Side-chain changes in a minibinder against protein-L-isoaspartate carboxylmethyltransferase

The target is protein-L-isoaspartate carboxylmethyltransferase from Microbacterium, possibly a single domain of it.

Target sequence: MPVRKLLDRQTLAQWLDEFLARGYLTGSEIRVLDQEDDQDPDTGLIVVDLSRANTISYLQPITGGEGTWKVTMEPREAVIELGAADLVNLGHEVTVLGSLLCFLESKSRILLAQAR

Starting minibinder sequence: SLSEDEKFILRLLPRLDDVYDKAGAPMEAALAADPETVNTPAYKVFSRRGKLKRILERNFAAASKKRNQ

A model of the two together, with the target as the first chain:
């Protein structure tokens, strides 16, 4: 298991700020937290509250994945029901989340190449 | 007063607990009875509960410590 401090909280916070500065708008709350003392002690964690879907989600780099990322969506505690406008807005939020994953992968690959 | 990290975490922890409340003992029993339980979707949900919850709790404690000096 490599012990690297490549994707720490400060780096991910900077990348999130850069992403949002590109003008992506979302109703989801996104925060960068620390993932310290676990199996990925040097890696930050990005937590996303998809409130329209009542879904707690988080983004992590894939261990050994060479800069790829995944999103994990936790189960919901209750059924959701959405009208058309809320469903359209949720679709936009999910699209922004997918764009964020692509952005994080691009930044991660550059950082990993530089660390060699 | 509470930091933004603390406020965010306090909104999430009860919802996470509601999802996974009381899942532990039945899952441990299922795993003991059938090792293939590790391959089920239910086990994957259960196994992730501890990780996110611990991360949120650690972040809350760190933010609280900074607030109290």
């Amino acid at each position: 298991m490599p012990v690297r401090k490549l994707l720490d909280r400060q780096t991910l916070a900077q990348w999130l700020d850069e992403f949002l500065a590109r003008g992506y708008l979302t109703g989801s709350e996104i925060r960068v937290l620390d993932q310290e003392d676990d199996q990925d002690p040097d890696t930050g964690l990005i937590v996303v509250d998809l409130s329209r879907a009542n879904t707690i989600s988080y983004l992590q780099p894939i261990t050994g994945g060479e800069g790829t990322w995944k999103v994990t969506m936790e189960p919901r505690e209750a059924v959701i029901e959405l009208g058309a406008a809320d469903l359209v807005n949720l679709g936009h939020e999910v699209t922004v989340l997918g764009s964020l994953l692509c952005f994080l992968e691009s930044k991660s690959r550059i950082l990993l190449a530089q660390a060699r | 007063s509470l930091s933004e990290d603390e406020k965010f975490i306090l909104r999430l922890l009860p919802r996470l607990d509601d999802v996974y409340d009381k899942a532990g003992a039945p899952m441990e029993a299922a795993l003991a009875a059938d090792p293939e339980t590790v391959n089920t979707p239910a086990y994957k949900v259960f196994s992730r509960r501890g990780k996110l919850k611990r991360i949120l709790e650690r972040n809350f404690a760190a933010a609280s410590k900074k607030r109290n000096q």

The structures and binding effects described here all come from computation, and none has been measured.

The first step, D5E/F8W on the binder's first helix, probably makes little difference to binding. Asp5 forms salt bridges with the target's Arg9 and Arg31, whereas the longer Glu5 keeps the bridge to Arg9 and leans on target Leu33. Trp8 covers the same target strand residues as Phe8 (Glu29, Arg31 and Val47), adding Leu33 and a hydrogen bond to Glu29. There seems to be room for a larger ring, but the pair brings no net gain and is not kept.

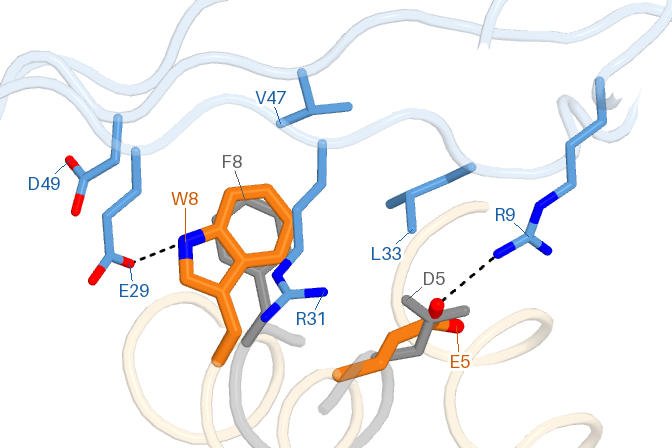
D5E/F8W, with old side chains in gray, new ones in orange, and target residues including Arg9, Glu29, Arg31 and Leu33 in blue. Dashes in these pictures mark polar contacts in a single prediction; some don't hold up in repeat predictions, and the text doesn't count them.

Following R48I, on the third helix, predicted affinity decreases relative to the starting design. Arg48 lies against the target's Thr72, and with isoleucine in its place the binder cannot be positioned reliably. A short, branched hydrocarbon may lack the reach or the charge this site needs. Arg48 stays.

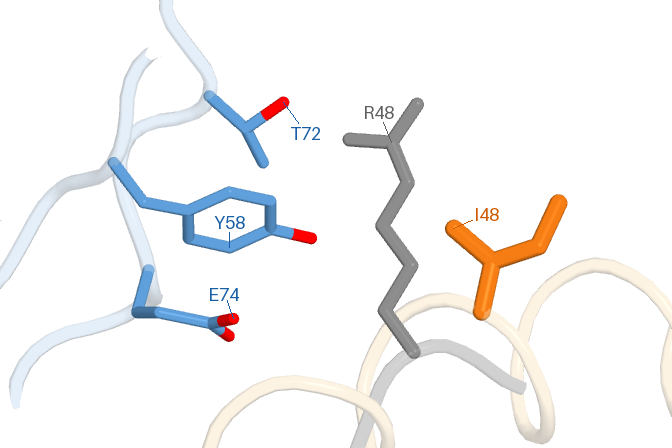
R48I, with target residues Tyr58, Thr72 and Glu74.

In the V19Y variant, the binder's modelled hold on the target is stronger. Val19, on the first helix, rests on the target loop of Pro75, Arg76 and Glu77, while Tyr19 only grazes Glu77, and binder Asp18 loses its contact there. The gains appear on the third helix, where Arg48 and Arg49 both form salt bridges with target Glu74 and Arg49 hydrogen-bonds to the backbone of Pro75. The benefit may therefore be indirect, a matter of how the binder settles against the loop. V19Y is carried forward.

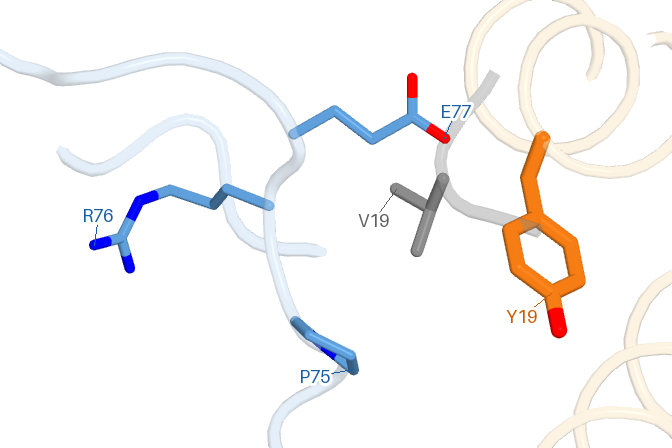
V19Y, with target residues Pro75, Arg76 and Glu77.

After D18K/R49M, the computed affinity for the target is higher. Asp18 has no lasting contact, and Lys18 just reaches the target's Glu77, putting a positive charge in place of a negative one beside an acidic loop. Met49 gives up the arginine's salt bridge and its contacts with target Pro75 but still lies against Glu74, which binder Arg48 now packs against too. Better charge matching at 18 and a nonpolar chain at 49 are both plausible contributors, and this step cannot separate them. Both are kept.

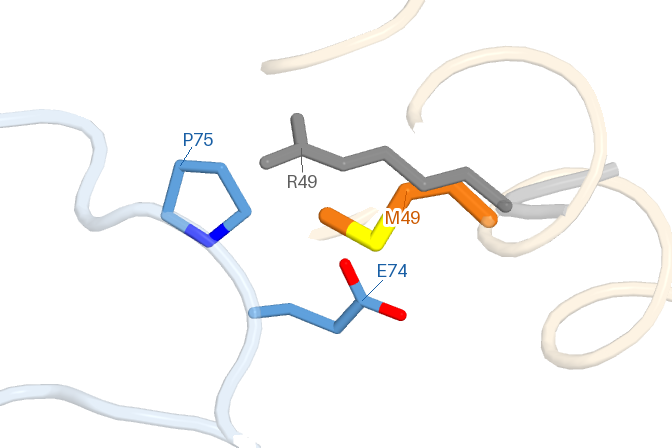
R49M, with target residues Glu74 and Pro75.

Benchmarked against the best design so far, the D17N/Y19V/N39K variant ranks higher for predicted binding. Tyr19 has no stable contact by this point, and the restored valine again sits on the target's Pro75, Arg76 and Glu77. Binder Met49 shifts from Glu74 to Pro75, while Phe8 and Leu16 lose their packing on target Asp49 and Ile56, respectively. Positions 17 and 39, on the first and second helices, make no sustained contact before or after, though both changes make the binder more positive, which may suit this acidic site. Since replacing valine helped earlier, either its value depends on its neighbours or the other changes supply the gain. All three are carried forward.

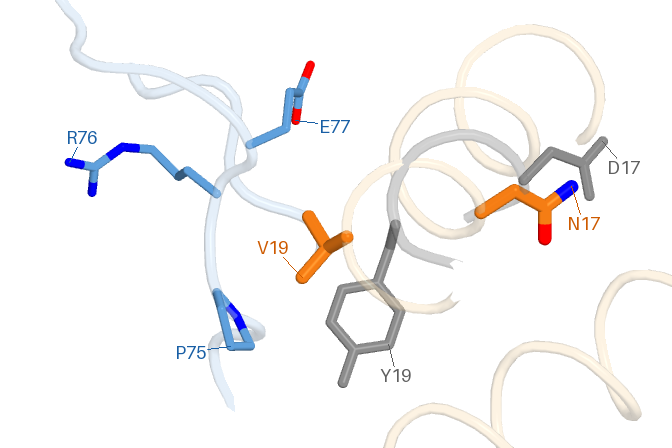
Y19V and D17N, with target residues Pro75, Arg76 and Glu77.

F8M/M49G probably impairs binding severely. Met8 touches the same target residues as Phe8, although a flexible chain may cover them less well than a ring. Gly49 has no side chain to lay on the target's Pro75, and binder Val45 loses that proline as well. New contacts elsewhere, including a hydrogen bond from binder Tyr20 to target Glu74, apparently do not compensate. Uncovering Pro75 is a reasonable explanation, but either change could contribute, and neither is kept.

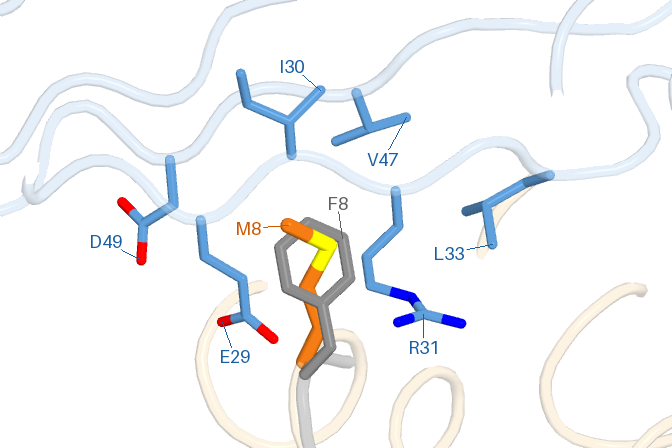
F8M, with target residues including Glu29, Arg31 and Val47.

Following L12M/R48E, expected affinity decreases relative to the best design so far. Met12, on the first helix, retains the leucine's contacts with target Asp49 and Ile56 and adds Val47. Arg48 lies along the target's Tyr58 and Thr72 and pairs with Glu74, whereas Glu48 offers only a hydrogen bond to Tyr58. The bridge from binder Asp5 to target Arg9 also goes. Reversing the charge near Glu74 looks the likelier cause, given that isoleucine also fares worse than arginine here. The pair is dropped.

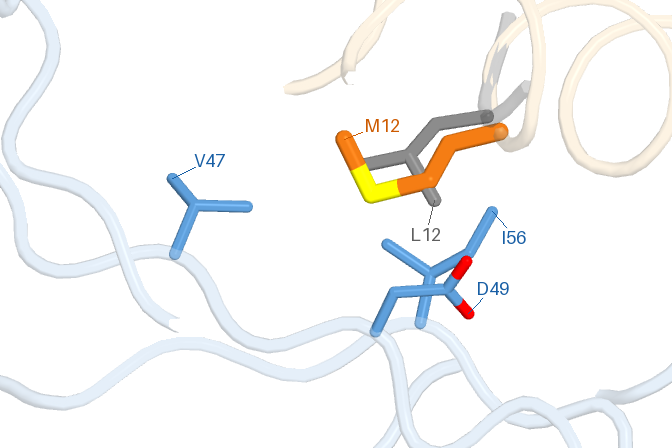
L12M, with target residues Val47, Asp49 and Ile56.

In the F8R/K18R/N59W variant, the binder's predicted hold is far weaker. No dependable arrangement of the complex emerges, so only the old contacts can guide us. Arginine replaces a ring that rests on the target's Val47 and positively charged Arg31. Tryptophan replaces Asn59, a small third-helix amide that fits against target Leu33 and hydrogen-bonds to the backbone of Asp34. Either seems more disruptive than exchanging one base for another beside target Glu77, and none of the changes is retained.

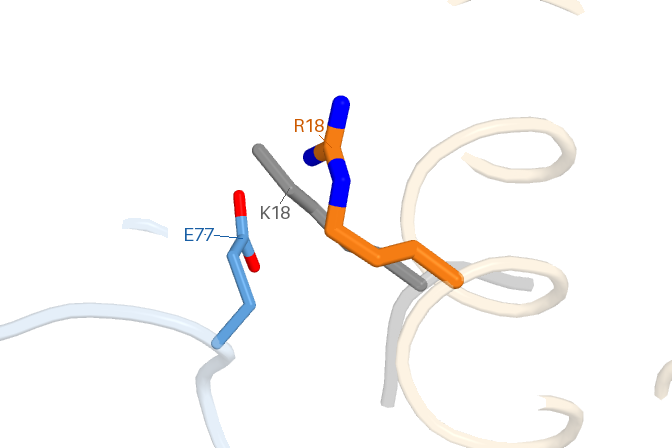
K18R superimposed on the earlier design's pose, with target residue Glu77.

After I9E, the modelled affinity is lower. Both isoleucine and glutamate at this first-helix position only brush the target's Leu33. Binder Asp5 loses its salt bridge to target Arg9, although Arg48 gains a hydrogen bond to target Tyr58 and Ile55 gains contact with Leu33. One reading is that a carboxylate is costly beside a hydrophobic side chain even where direct contact is slight. Ile9 stays.

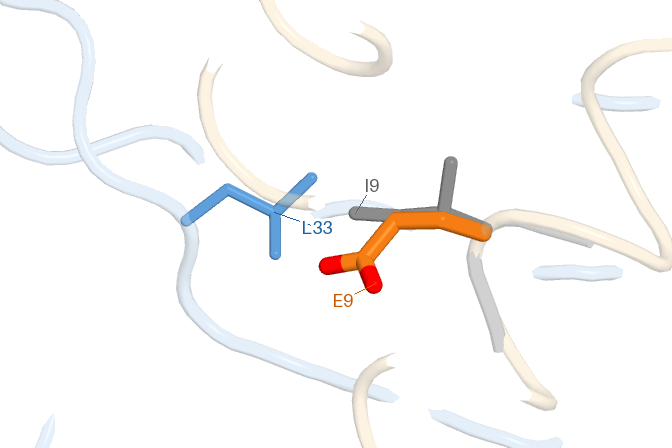
I9E, with target residue Leu33.

Compared with the best design so far, the I55L/L56Y/R58W variant ranks far lower for computed binding. On the third helix, Leu55 keeps the isoleucine's contact with target Leu45 but loses Gln35. The aromatics engage more than the residues they replace, with Tyr56 on the target's Leu33 and Val47 and Trp58 on Asp34 and Glu36. Meanwhile, binder Leu12 and Arg15 come off target Ile56, and Val19 comes off Arg76. Extra bulk on one helix may be levering the other away. These changes are set aside.

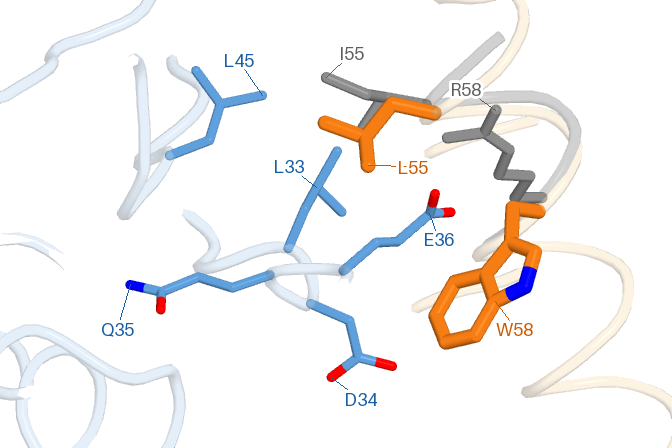
I55L and R58W, with target residues including Asp34, Gln35, Glu36 and Leu45.

M49K probably weakens binding a great deal. Met49 packs against the target's Pro75, while Lys49 only skims Glu74 and forms no salt bridge. Binder Val45 also leaves Pro75, and new contacts from Leu16 and Tyr20 do not appear to make up for it. The pattern resembles that of the Gly49 variant, now from a single change, which suggests that nonpolar cover for the proline matters more here than a positive charge near the glutamate. Met49 is retained.

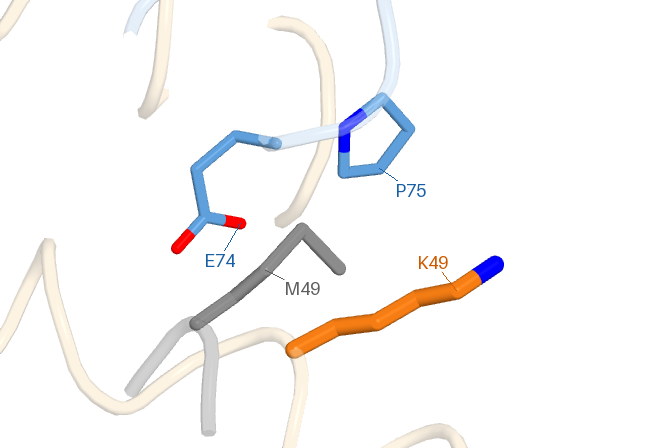
M49K, with target residues Glu74 and Pro75.

Following G24L, predicted affinity is roughly maintained. Neither glycine nor leucine at this first-helix position makes persistent contact with the target, so the added hydrophobic surface presumably has nothing to bind. The best design so far keeps Gly24.

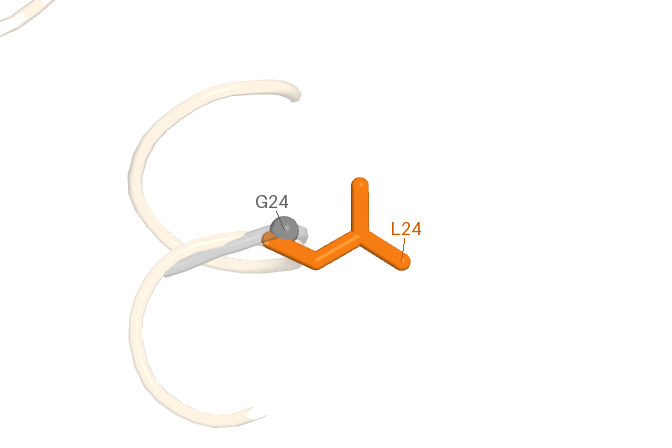
G24L, with no target residue near enough to draw.

In the G24K/A25E variant, the binder's computed hold is essentially unchanged. Both positions stay clear of the target before and after, and the added charges cancel. A salt bridge appears elsewhere, between binder Arg54 and target Glu36, without any evident benefit. The pair is not adopted.

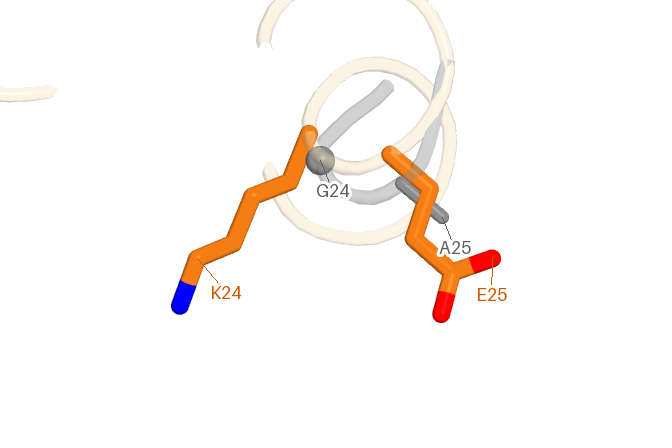
G24K/A25E, with no target residue near enough to draw.

After F8R/I9L/N59L, the expected affinity is much lower. The binder's placement becomes too uncertain to read new contacts. Arg8 again removes the ring from the target's Glu29, Arg31 and Val47, and Leu59, though close to asparagine in size, has no side-chain donor for the backbone of target Asp34. Leu9 is a milder substitution, but its share cannot be separated. All three are discarded.

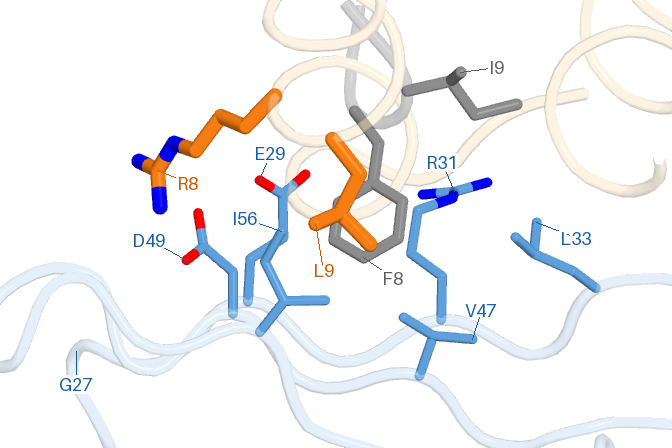
F8R and I9L superimposed on the earlier design's pose, with target residues including Glu29, Arg31, Leu33 and Val47.

Set against the best design so far, the R15N/K18N/N59R variant ranks far lower for predicted binding. On the first helix, Arg15 forms a salt bridge with target Asp49, hydrogen-bonds to Asn54 and lies on Ile56, while Lys18 rests against Glu77. Asparagines would have neither the charge nor the length for those roles, and Arg59 may be too long to reproduce the hydrogen bond to target Asp34. This remains inference, since the variant has no well-defined binding mode. It is not taken further.

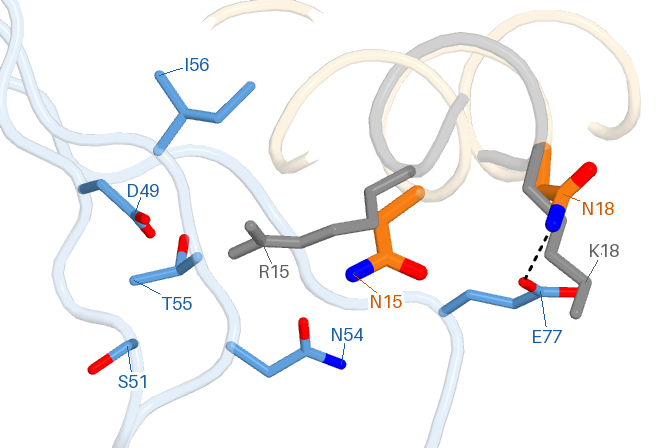
R15N and K18N, with target residues including Asp49, Asn54, Ile56 and Glu77.

F8D/L52M probably impairs binding heavily. Again the modelled complex is too uncertain to interpret. Asp8 would remove the aromatic surface and put a negative charge near the target's Glu29, while Met52 replaces a third-helix leucine that sits on target Tyr58. The aspartate is chemically the more drastic change, though it is not tested alone. Phe8 and Leu52 stay.

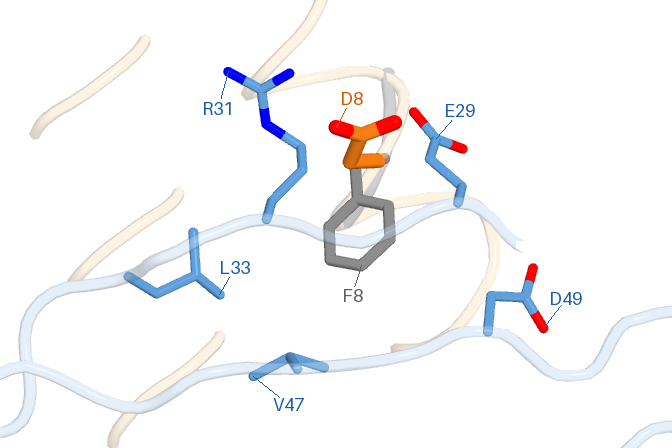
F8D superimposed on the earlier design's pose, with target residues including Glu29, Arg31 and Val47.

Following L52Q/N59L, computed affinity falls steeply from that of the best design so far. The variant finds no convincing position on the target, but the old contacts suggest a mismatch at both sites. A polar amide replaces the leucine against target Tyr58, and a leucine replaces the amide that bonds to the backbone of target Asp34. Neither change is kept.

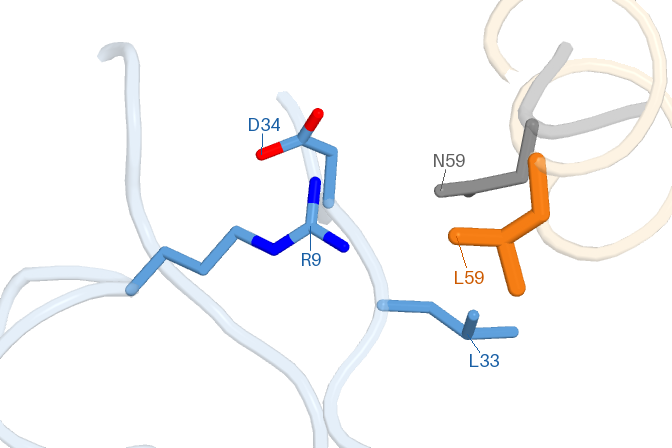
N59L superimposed on the earlier design's pose, with target residues Arg9, Leu33 and Asp34.

The best design overall comes from the fifth step and differs from the start by D17N/D18K/N39K/R49M, with position 19 back at valine. It is predicted to bind far better than the starting design, and its interface is modelled with confidence.

Final sequence: SLSEDEKFILRLLPRLNKVYDKAGAPMEAALAADPETVKTPAYKVFSRMGKLKRILERNFAAASKKRNQ

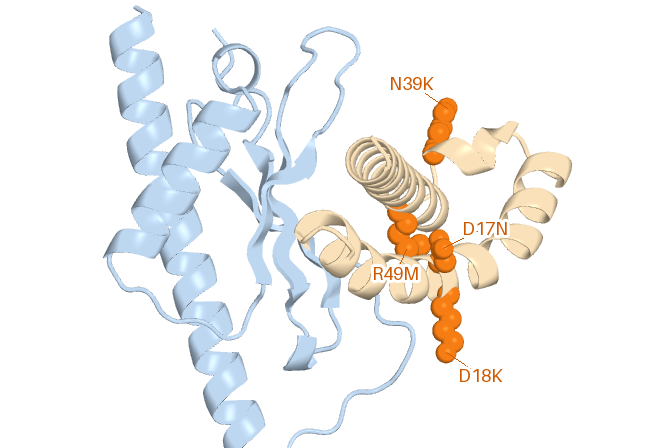
The whole final complex, with the target in pale blue, the binder in pale orange, and side chains that differ from the start as orange spheres.

For this target, the predictions favor a binder whose first and third helices combine basic side chains facing acidic residues with nonpolar packing on the strands and adjoining loop. On the first helix, Arg11, Arg15 and Lys18 meet the target's Glu29, Asp49 and Glu77, respectively, while an acid at position 5 answers the target's Arg9 and, as aspartate, Arg31. Position 8 appears to want an aromatic ring, though it is only ever changed alongside other residues. Leu12 covers target Ile56, and Val19 fits the loop from Pro75 to Glu77.

On the third helix, single changes give the clearest support to arginine at 48, which pairs with target Glu74, and methionine at 49, which joins Val45 on target Pro75. Leu52 on target Tyr58, Ile55 on Leu45 and Asn59 at the backbone of Asp34 also look worth preserving, on the evidence of combined changes. The predictions argue against charged residues at binder position 8, glutamate at 9, lysine at 49, replacing Arg48, and crowding positions 56 and 58 with large aromatics. Changes at 24 and 25, away from the interface, are expected to do little.